The target was a bacterial polymerase nucleotidyl transferase domain-containing protein.

Target sequence: MIDIEALKPQIVEKLKPLNPKRIILFGSYAYGTPSEESDLDLCIITESAGTKIEKKSKIRNALKDIVIAKDILVENEEYYLSHSDENWINTALYDARHKGKVLYEQK

Starting minibinder sequence: MNFLFRLLRRLRRRYSKDEAIELFTDIFMKLLEKGELLEYDEDYDYDAPEYDMKYFAKRLKKKKKKGSLSKKEAYKEAKSFIKNMYKRYFPDQ

The predicted pose of the binder on its target:
């Protein structure tokens, strides 16, 4: 079982160089009961350029020393807000927005 | 595993909305019981509807495992989720 409280500042430190607007923890480590098989579920809001695949790859590489299965969502703010309102209940973006823990937010 | 959303689209063409939702929910629950929905490749970039289905399946399985949902409650939640997917991806009816 991973100590999520110790990981939170490491996640922020490793991802800040990518200039994210927000880093959101969701899933069992945010509002559930994690198990040994639980993924680290992260939603990164960013306006950086590139394809979604390229952005996910940079995020995964930045977090490579944190050895756990990861579920990475990356979206810009417009897509995030428009796909996480009440019409999108029971999706990952909805849960990230309404139940997630914001680990970092750019001022 | 894009075939799940493709299956829903095919059911939509052959059945009424309510019938398609119910048939797909039955198939979804059978696949969940077999564990076939829970295979997740963290390096694969799933299409939005497929990702949403896998995310929901994972959460639903966890709730059942914890004993926080009965069989009937799990089916009801799955049906509601499928109805919402239908509305999102087939908005003309």
């Amino acid at each position: 079982m991973i100590d999520i409280e110790a990981l939170k500042p490491q996640i922020v430190e490793k991802l800040k160089p990518l200039n994210p607007k927000r880093i959101i923890l969701f899933g069992s480590y945010a509002y559930g009961t994690p198990s040994e098989e639980s993924d680290l579920d992260l939603c990164i809001i960013t306006e950086s350029a590139g394809t979604k695949i390229e952005k996910k790859s940079k995020i995964r590489n930045a977090l490579k020393d944190i050895v756990i299965a990861k579920d990475i969502l990356v979206e810009n703010e417009e897509y995030y807000l428009s796909h996480s309102d009440e019409n999108w209940i029971n999706t990952a973006l909805y849960d990230a927005r309404h139940k997630g823990k914001v680990l970092y937010e750019q001022k | 595993m894009n075939f799940l959303f493709r299956l829903l689209r095919r059911l939509r063409r052959r059945y009424s909305k309510d019938e398609a939702i119910e048939l797909f929910t039955d198939i979804f629950m059978k696949l969940l019981e077999k564990g076939e929905l829970l295979e997740y490749d963290e390096d694969y970039d799933y299409d939005a509807p497929e990702y949403d289905m896998k995310y929901f399946a994972k959460r639903l399985k966890k709730k059942k495992k914890k004993g926080s949902l009965s069989k009937k409650e799990a089916y009801k939640e799955a049906k509601s989720f499928i109805k919402n997917m239908y509305k999102r991806y087939f908005p003309d009816q």

All structures and binding outcomes here were computed, not measured.

The first step, p.Arg88His, gave a variant expected to bind on par with the starting design. Arg88, in the binder's fourth helix, had hydrogen-bonded to the backbone of target Asn87 and Ile89 and rested against target Trp88. Histidine gave up the Ile89 bond, kept the other contacts and lay closer against Asn87. The position therefore seemed not to need arginine's length or charge. The starting sequence remained the working design.

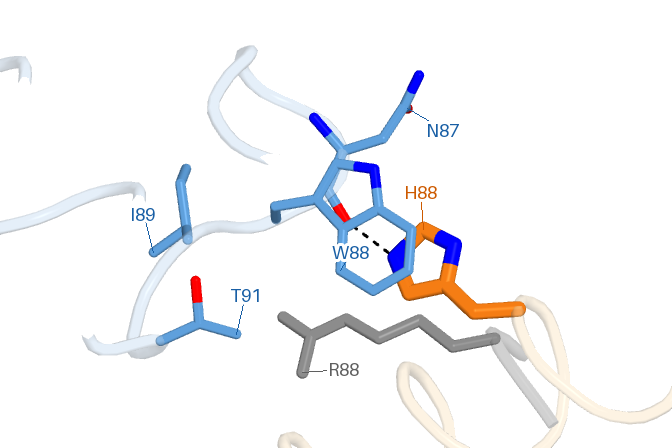
The p.Arg88His site, with the old side chain in gray, the new one in orange, and target Asn87, Trp88, Ile89 and Thr91 in blue. These views use one predicted model apiece and draw its polar contacts as dashes; some don't hold up in repeat predictions, and the text doesn't count them.

Once the binder acquired p.Asp52Gly, the complex was predicted to be far less stable. Asp52, in the binder's third helix, had sat against target Thr91, and with glycine the binder could not be placed reliably on the target. Glycine both removes a side chain and tends to loosen a helix, so either effect could have been responsible. The substitution was dropped.

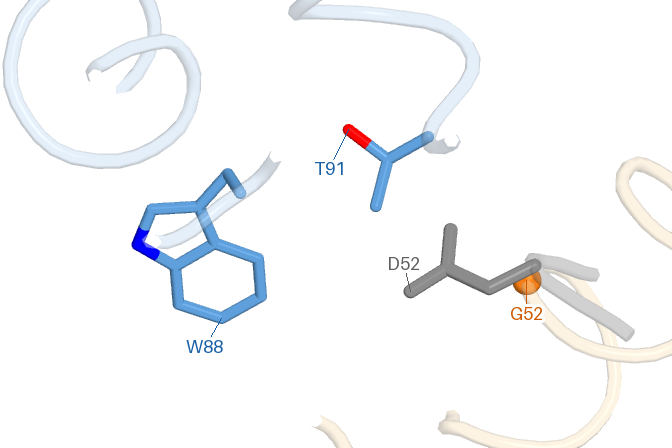
The p.Asp52Gly substitution beside target Trp88 and Thr91.

At the same position, p.Asp52Glu was predicted to leave the binder about as able to bind the target. Glutamate kept the negative charge and the contact with target Thr91, and its extra methylene let it reach target Trp88. Elsewhere, binder Phe81 lost touch with target Asn90. The gain and the loss may have offset each other, and the working design kept Asp52.

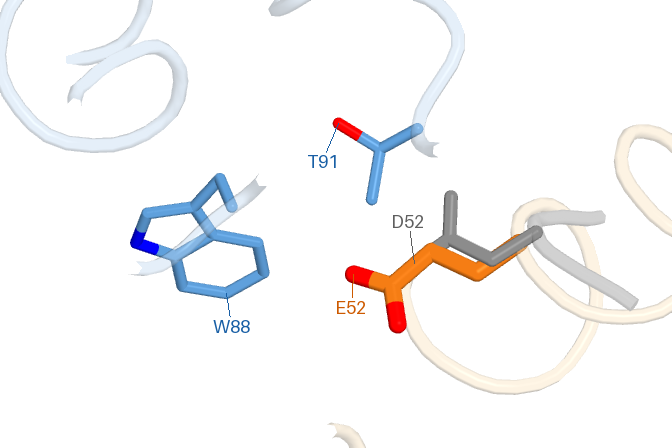
The p.Asp52Glu substitution beside target Trp88 and Thr91.

With p.Tyr55Val, the modelled binder held the target far less firmly. From the third helix, binder Tyr55 had fitted against target Phe26, Thr91, Ala92 and Asp95, and had hydrogen-bonded to that aspartate. The valine variant yielded no trustworthy bound arrangement. A short, branched side chain without a hydroxyl could probably neither span this surface nor supply the bond, and Tyr55 stayed.

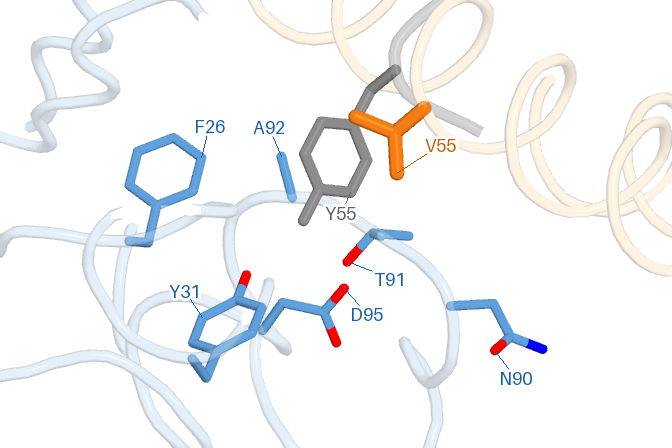
The p.Tyr55Val site among target Phe26, Tyr31, Asn90, Thr91, Ala92 and Asp95.

Applied to the binder's fourth helix, p.Asn84Gln was predicted to benefit binding. Asparagine had only grazed target Ile89, whereas glutamine settled against it and formed a hydrogen bond to target Asn90. Both side chains end in an amide, so the gain most likely came from reach, with an added methylene bringing the same chemistry within range of the target's loop. Gln84 entered the working design.

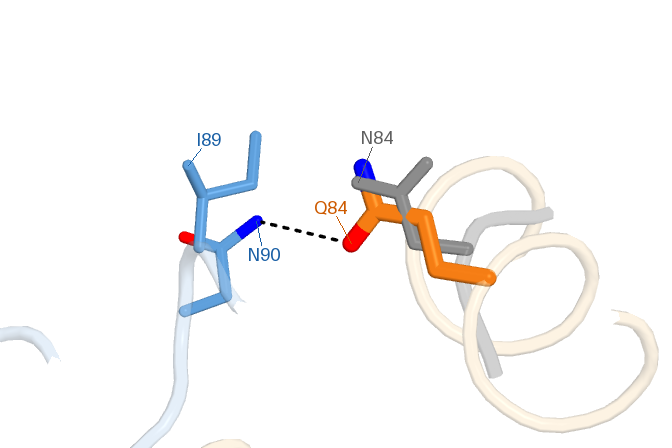
The p.Asn84Gln substitution next to target Ile89 and Asn90.

The p.Phe56Met variant was expected to bind more weakly than this new working design. The ring of binder Phe56, in the third helix, had leaned on target Asn90, but methionine found no lasting contact with the target. Although both residues are hydrophobic, a flat, rigid ring plausibly offered the asparagine a better surface than a flexible chain did. Phe56 was retained.

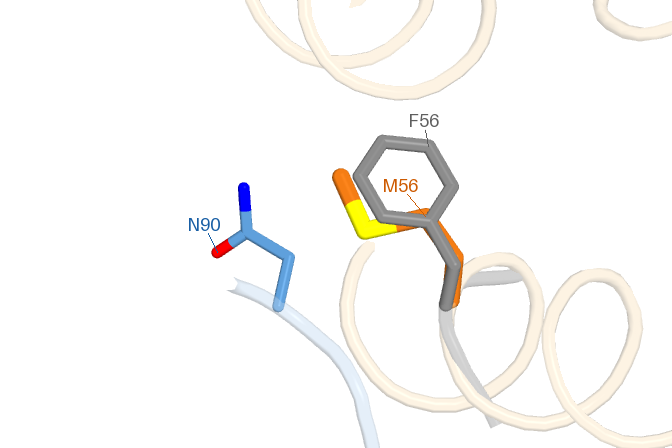
The p.Phe56Met site with target Asn90.

When the binder took on p.Tyr55Leu, the computed complex was much less stable. In the working design, the tyrosine touched target Thr91, Ala92 and Asp95 and hydrogen-bonded to Asp95. With leucine, no dependable binding geometry emerged. Leucine is larger than valine and better suited to a helix, so their similar outcomes suggested that the site needed tyrosine's ring, its hydroxyl or both. The working design was unchanged.

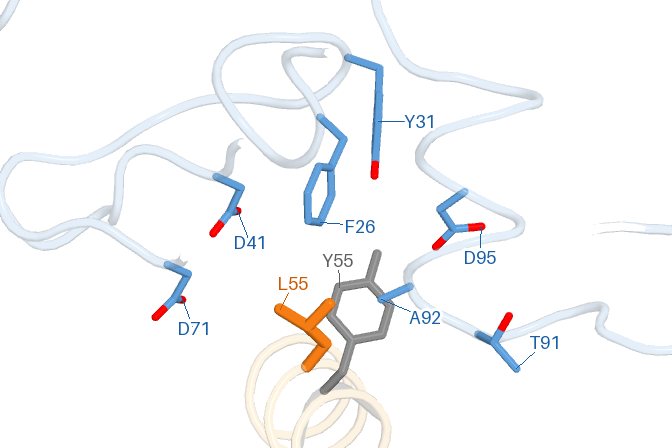
The p.Tyr55Leu site among target Phe26, Tyr31, Asp41, Asp71, Thr91, Ala92 and Asp95.

The next step, p.Arg88Asn, was predicted to leave the binder better able to bind the target. Asparagine preserved the hydrogen bond to the backbone of target Asn87 and the contact with target Trp88, while losing arginine's bond to the backbone of target Ile89.

Other contacts shifted too. Binder Tyr55 gained a hydrogen bond to target Tyr31 and a contact with target Asn90, while binder Gln84 came against target Asn87, giving up its packing with Ile89 and its bond to Asn90. The smaller residue may have let the binder seat itself better around this loop, which would explain a benefit that its own contacts did not. Asn88 was carried forward with Gln84.

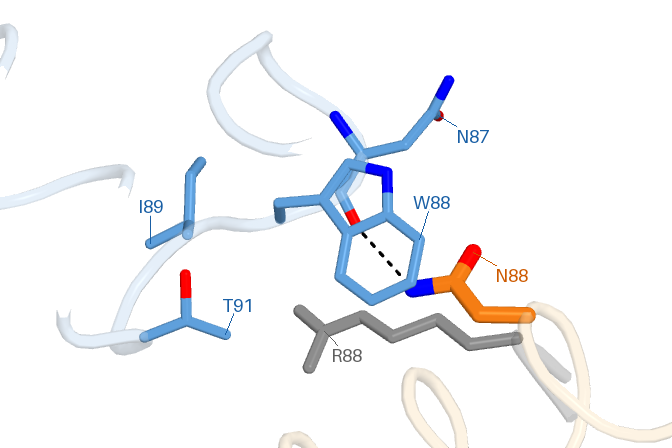
The p.Arg88Asn substitution facing target Asn87, Trp88, Ile89 and Thr91.

With p.Asp52Leu, the binder's predicted hold on the target was far weaker. Leucine kept the contact with target Thr91 and added target Trp88, much as glutamate had. However, binder Tyr55 lost its bond to target Tyr31, and both it and binder Phe56 came away from target Asn90, which binder Arg59 now lay against. Since glutamate had been tolerated while glycine and leucine were not, the position appeared to need an acidic, or at least polar, side chain. Asp52 stayed.

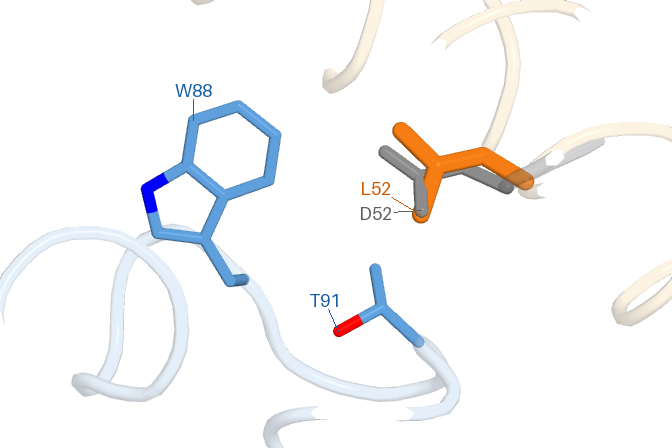
The p.Asp52Leu substitution beside target Trp88 and Thr91.

Applied to the working design, p.Asn88Glu was predicted to be highly detrimental to binding. Glutamate still touched target Trp88 but lost the bond to the backbone of target Asn87. Binder Gln84 bonded to that backbone instead and left Trp88, which binder Met85 now met, and binder Tyr55 lost its bond to target Tyr31. Arginine, histidine and asparagine can all donate a hydrogen bond to a backbone carbonyl, whereas a charged glutamate side chain cannot. That difference, perhaps along with the negative charge itself, was a likely cause. The binder kept Asn88.

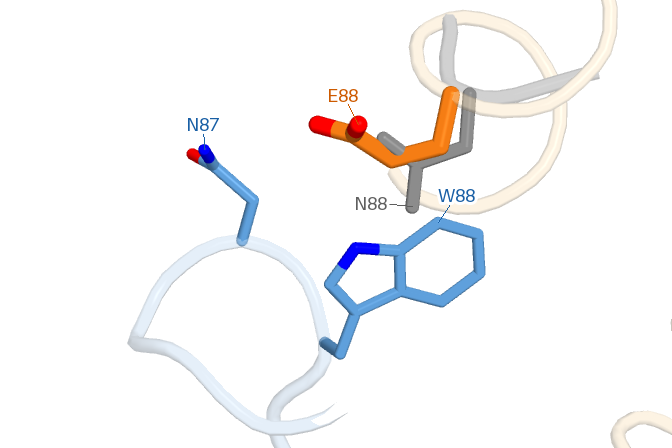
The p.Asn88Glu site with target Asn87 and Trp88.

The p.Phe81His variant was expected to show weaker binding than the working design. From the fourth helix, histidine met target Asn90 just as phenylalanine had, so the direct contact did not explain the result. Binder Gln84, though, exchanged its contact with target Trp88 and its bond to the Ile89 backbone for a bond to the Asn87 backbone. Binder Tyr55 also lost its bond to target Tyr31, and binder Arg59 moved against target Asn90. The more polar ring may have altered how the helices sat, and it was not adopted.

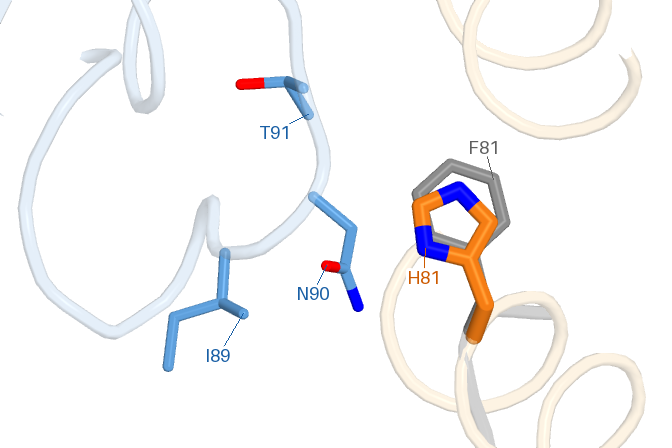
The p.Phe81His substitution near target Ile89, Asn90 and Thr91.

Once the binder acquired p.Gln84Trp, the complex was computed to be far less stable. Glutamine had lain along target Asn87 and Trp88 and hydrogen-bonded to the backbone of target Ile89. Tryptophan bonded to the Asn87 backbone and touched target Trp88 and Thr91, but binder Tyr55 and Phe56 both parted from target Asn90, and Tyr55 lost its bond to target Tyr31. The bulky indole seemed to make its own contacts at the expense of the third helix. It was discarded.

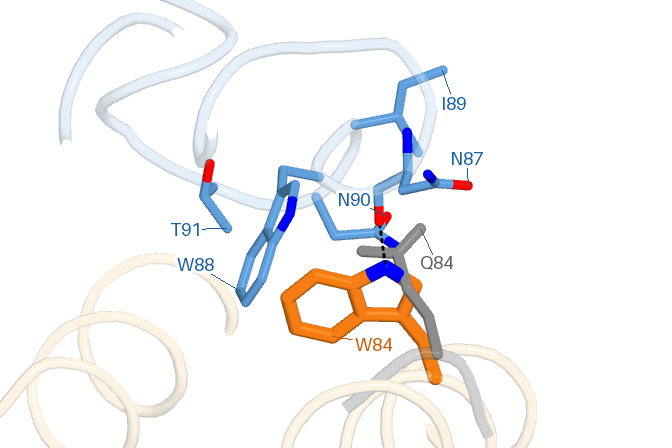
The p.Gln84Trp site along target Asn87, Trp88, Ile89, Asn90 and Thr91.

The p.Gln84Glu substitution was predicted to leave the binder less able to bind the target. Despite having nearly glutamine's shape, glutamate merely brushed target Asn87, without the contact with target Trp88 or the bond to the Ile89 backbone. The bond between binder Tyr55 and target Tyr31 disappeared as well. Length alone was apparently insufficient, and the neutral amide, which can donate a hydrogen bond, probably mattered too. Gln84 remained.

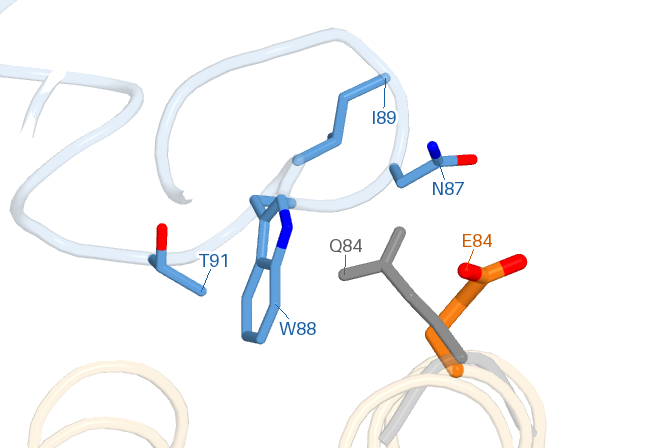
The p.Gln84Glu site with target Asn87, Trp88, Ile89 and Thr91.

With p.Arg59Lys, the modelled binder held the target more firmly. At this third-helix position, both residues hydrogen-bonded to target Asn90, formed a salt bridge with target Asp95 and lay near the like charge of target Lys99. The only new contact was elsewhere, where Tyr40, in a binder loop, nestled against target Asp71. The local contacts thus offered no clear reason for the improvement. Lys59 joined the working design.

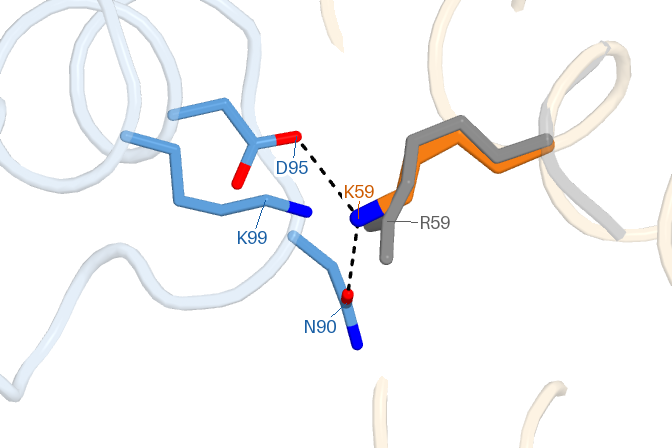
The p.Arg59Lys substitution among target Asn90, Asp95 and Lys99.

Applied farther along the third helix, p.Lys66Arg was predicted to be about neutral for binding. Neither side chain made a persistent contact with the target, so exchanging one positive residue for another presumably changed little at the interface. The working design kept Lys66.

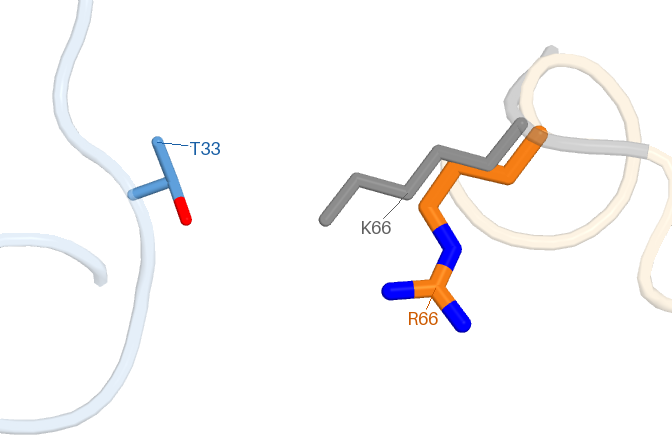
The p.Lys66Arg site with target Thr33.

The p.Phe81Arg variant was expected to bind far more weakly than the working design. Where phenylalanine had rested against target Asn90, arginine only skimmed target Ile89, Asn90 and Thr91. Binder Tyr40 also lost its hydrogen bond and packing with target Asp71, and binder Glu42 lost its bond to the backbone of target Lys70. Together with the histidine result, this suggested that a nonpolar ring here helped position the binder as a whole. Phe81 was retained.

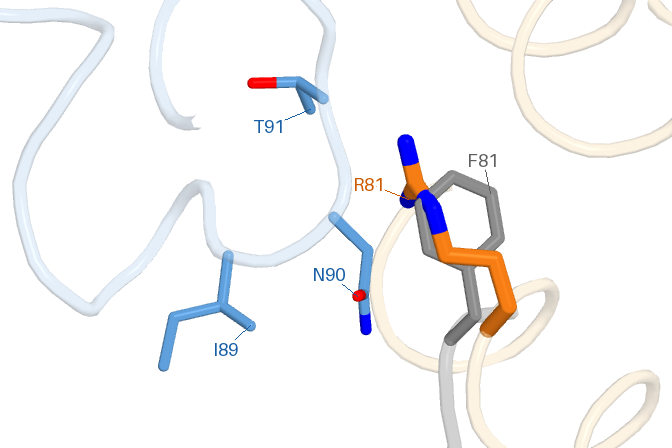
The p.Phe81Arg substitution near target Ile89, Asn90 and Thr91.

The best design overall carried p.Arg59Lys, p.Asn84Gln and p.Arg88Asn. It was predicted to bind far better than the starting design, and its interface was modelled with confidence.

Final sequence: MNFLFRLLRRLRRRYSKDEAIELFTDIFMKLLEKGELLEYDEDYDYDAPEYDMKYFAKKLKKKKKKGSLSKKEAYKEAKSFIKQMYKNYFPDQ

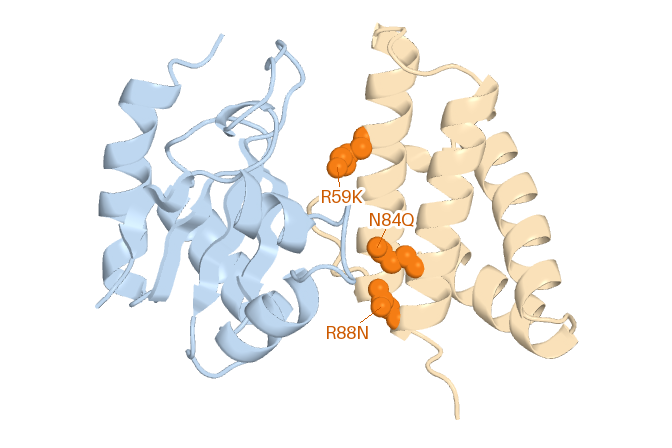
The whole final complex, with the target in pale blue, the binder in pale orange, and the substituted binder side chains Lys59, Gln84 and Asn88 as orange spheres.

Taken together, the predictions favored a binder whose third and fourth helices engaged the target from Asn87 to Asp95. In the third helix, that meant an acidic residue at position 52 against target Thr91, tyrosine at 55 bonding to target Asp95, phenylalanine at 56 against target Asn90, and lysine in preference to arginine at 59, linking Asn90 and Asp95. In the fourth, it meant phenylalanine at 81, also against target Asn90, and neutral amides able to bond to the target loop's backbone, with glutamine at 84 and asparagine at 88. Binder Tyr40, Glu42, Asp45, Tyr51 and Tyr89 also contacted the target, but their preferences went untested.

The predictions argued against glycine or leucine at binder position 52, valine or leucine at 55, methionine at 56, polar or charged residues at 81, a bulky ring at 84, and glutamate at 84 or 88. Above all, they favored keeping the aromatic contacts intact while offering the target's loop hydrogen-bond donors of suitable length.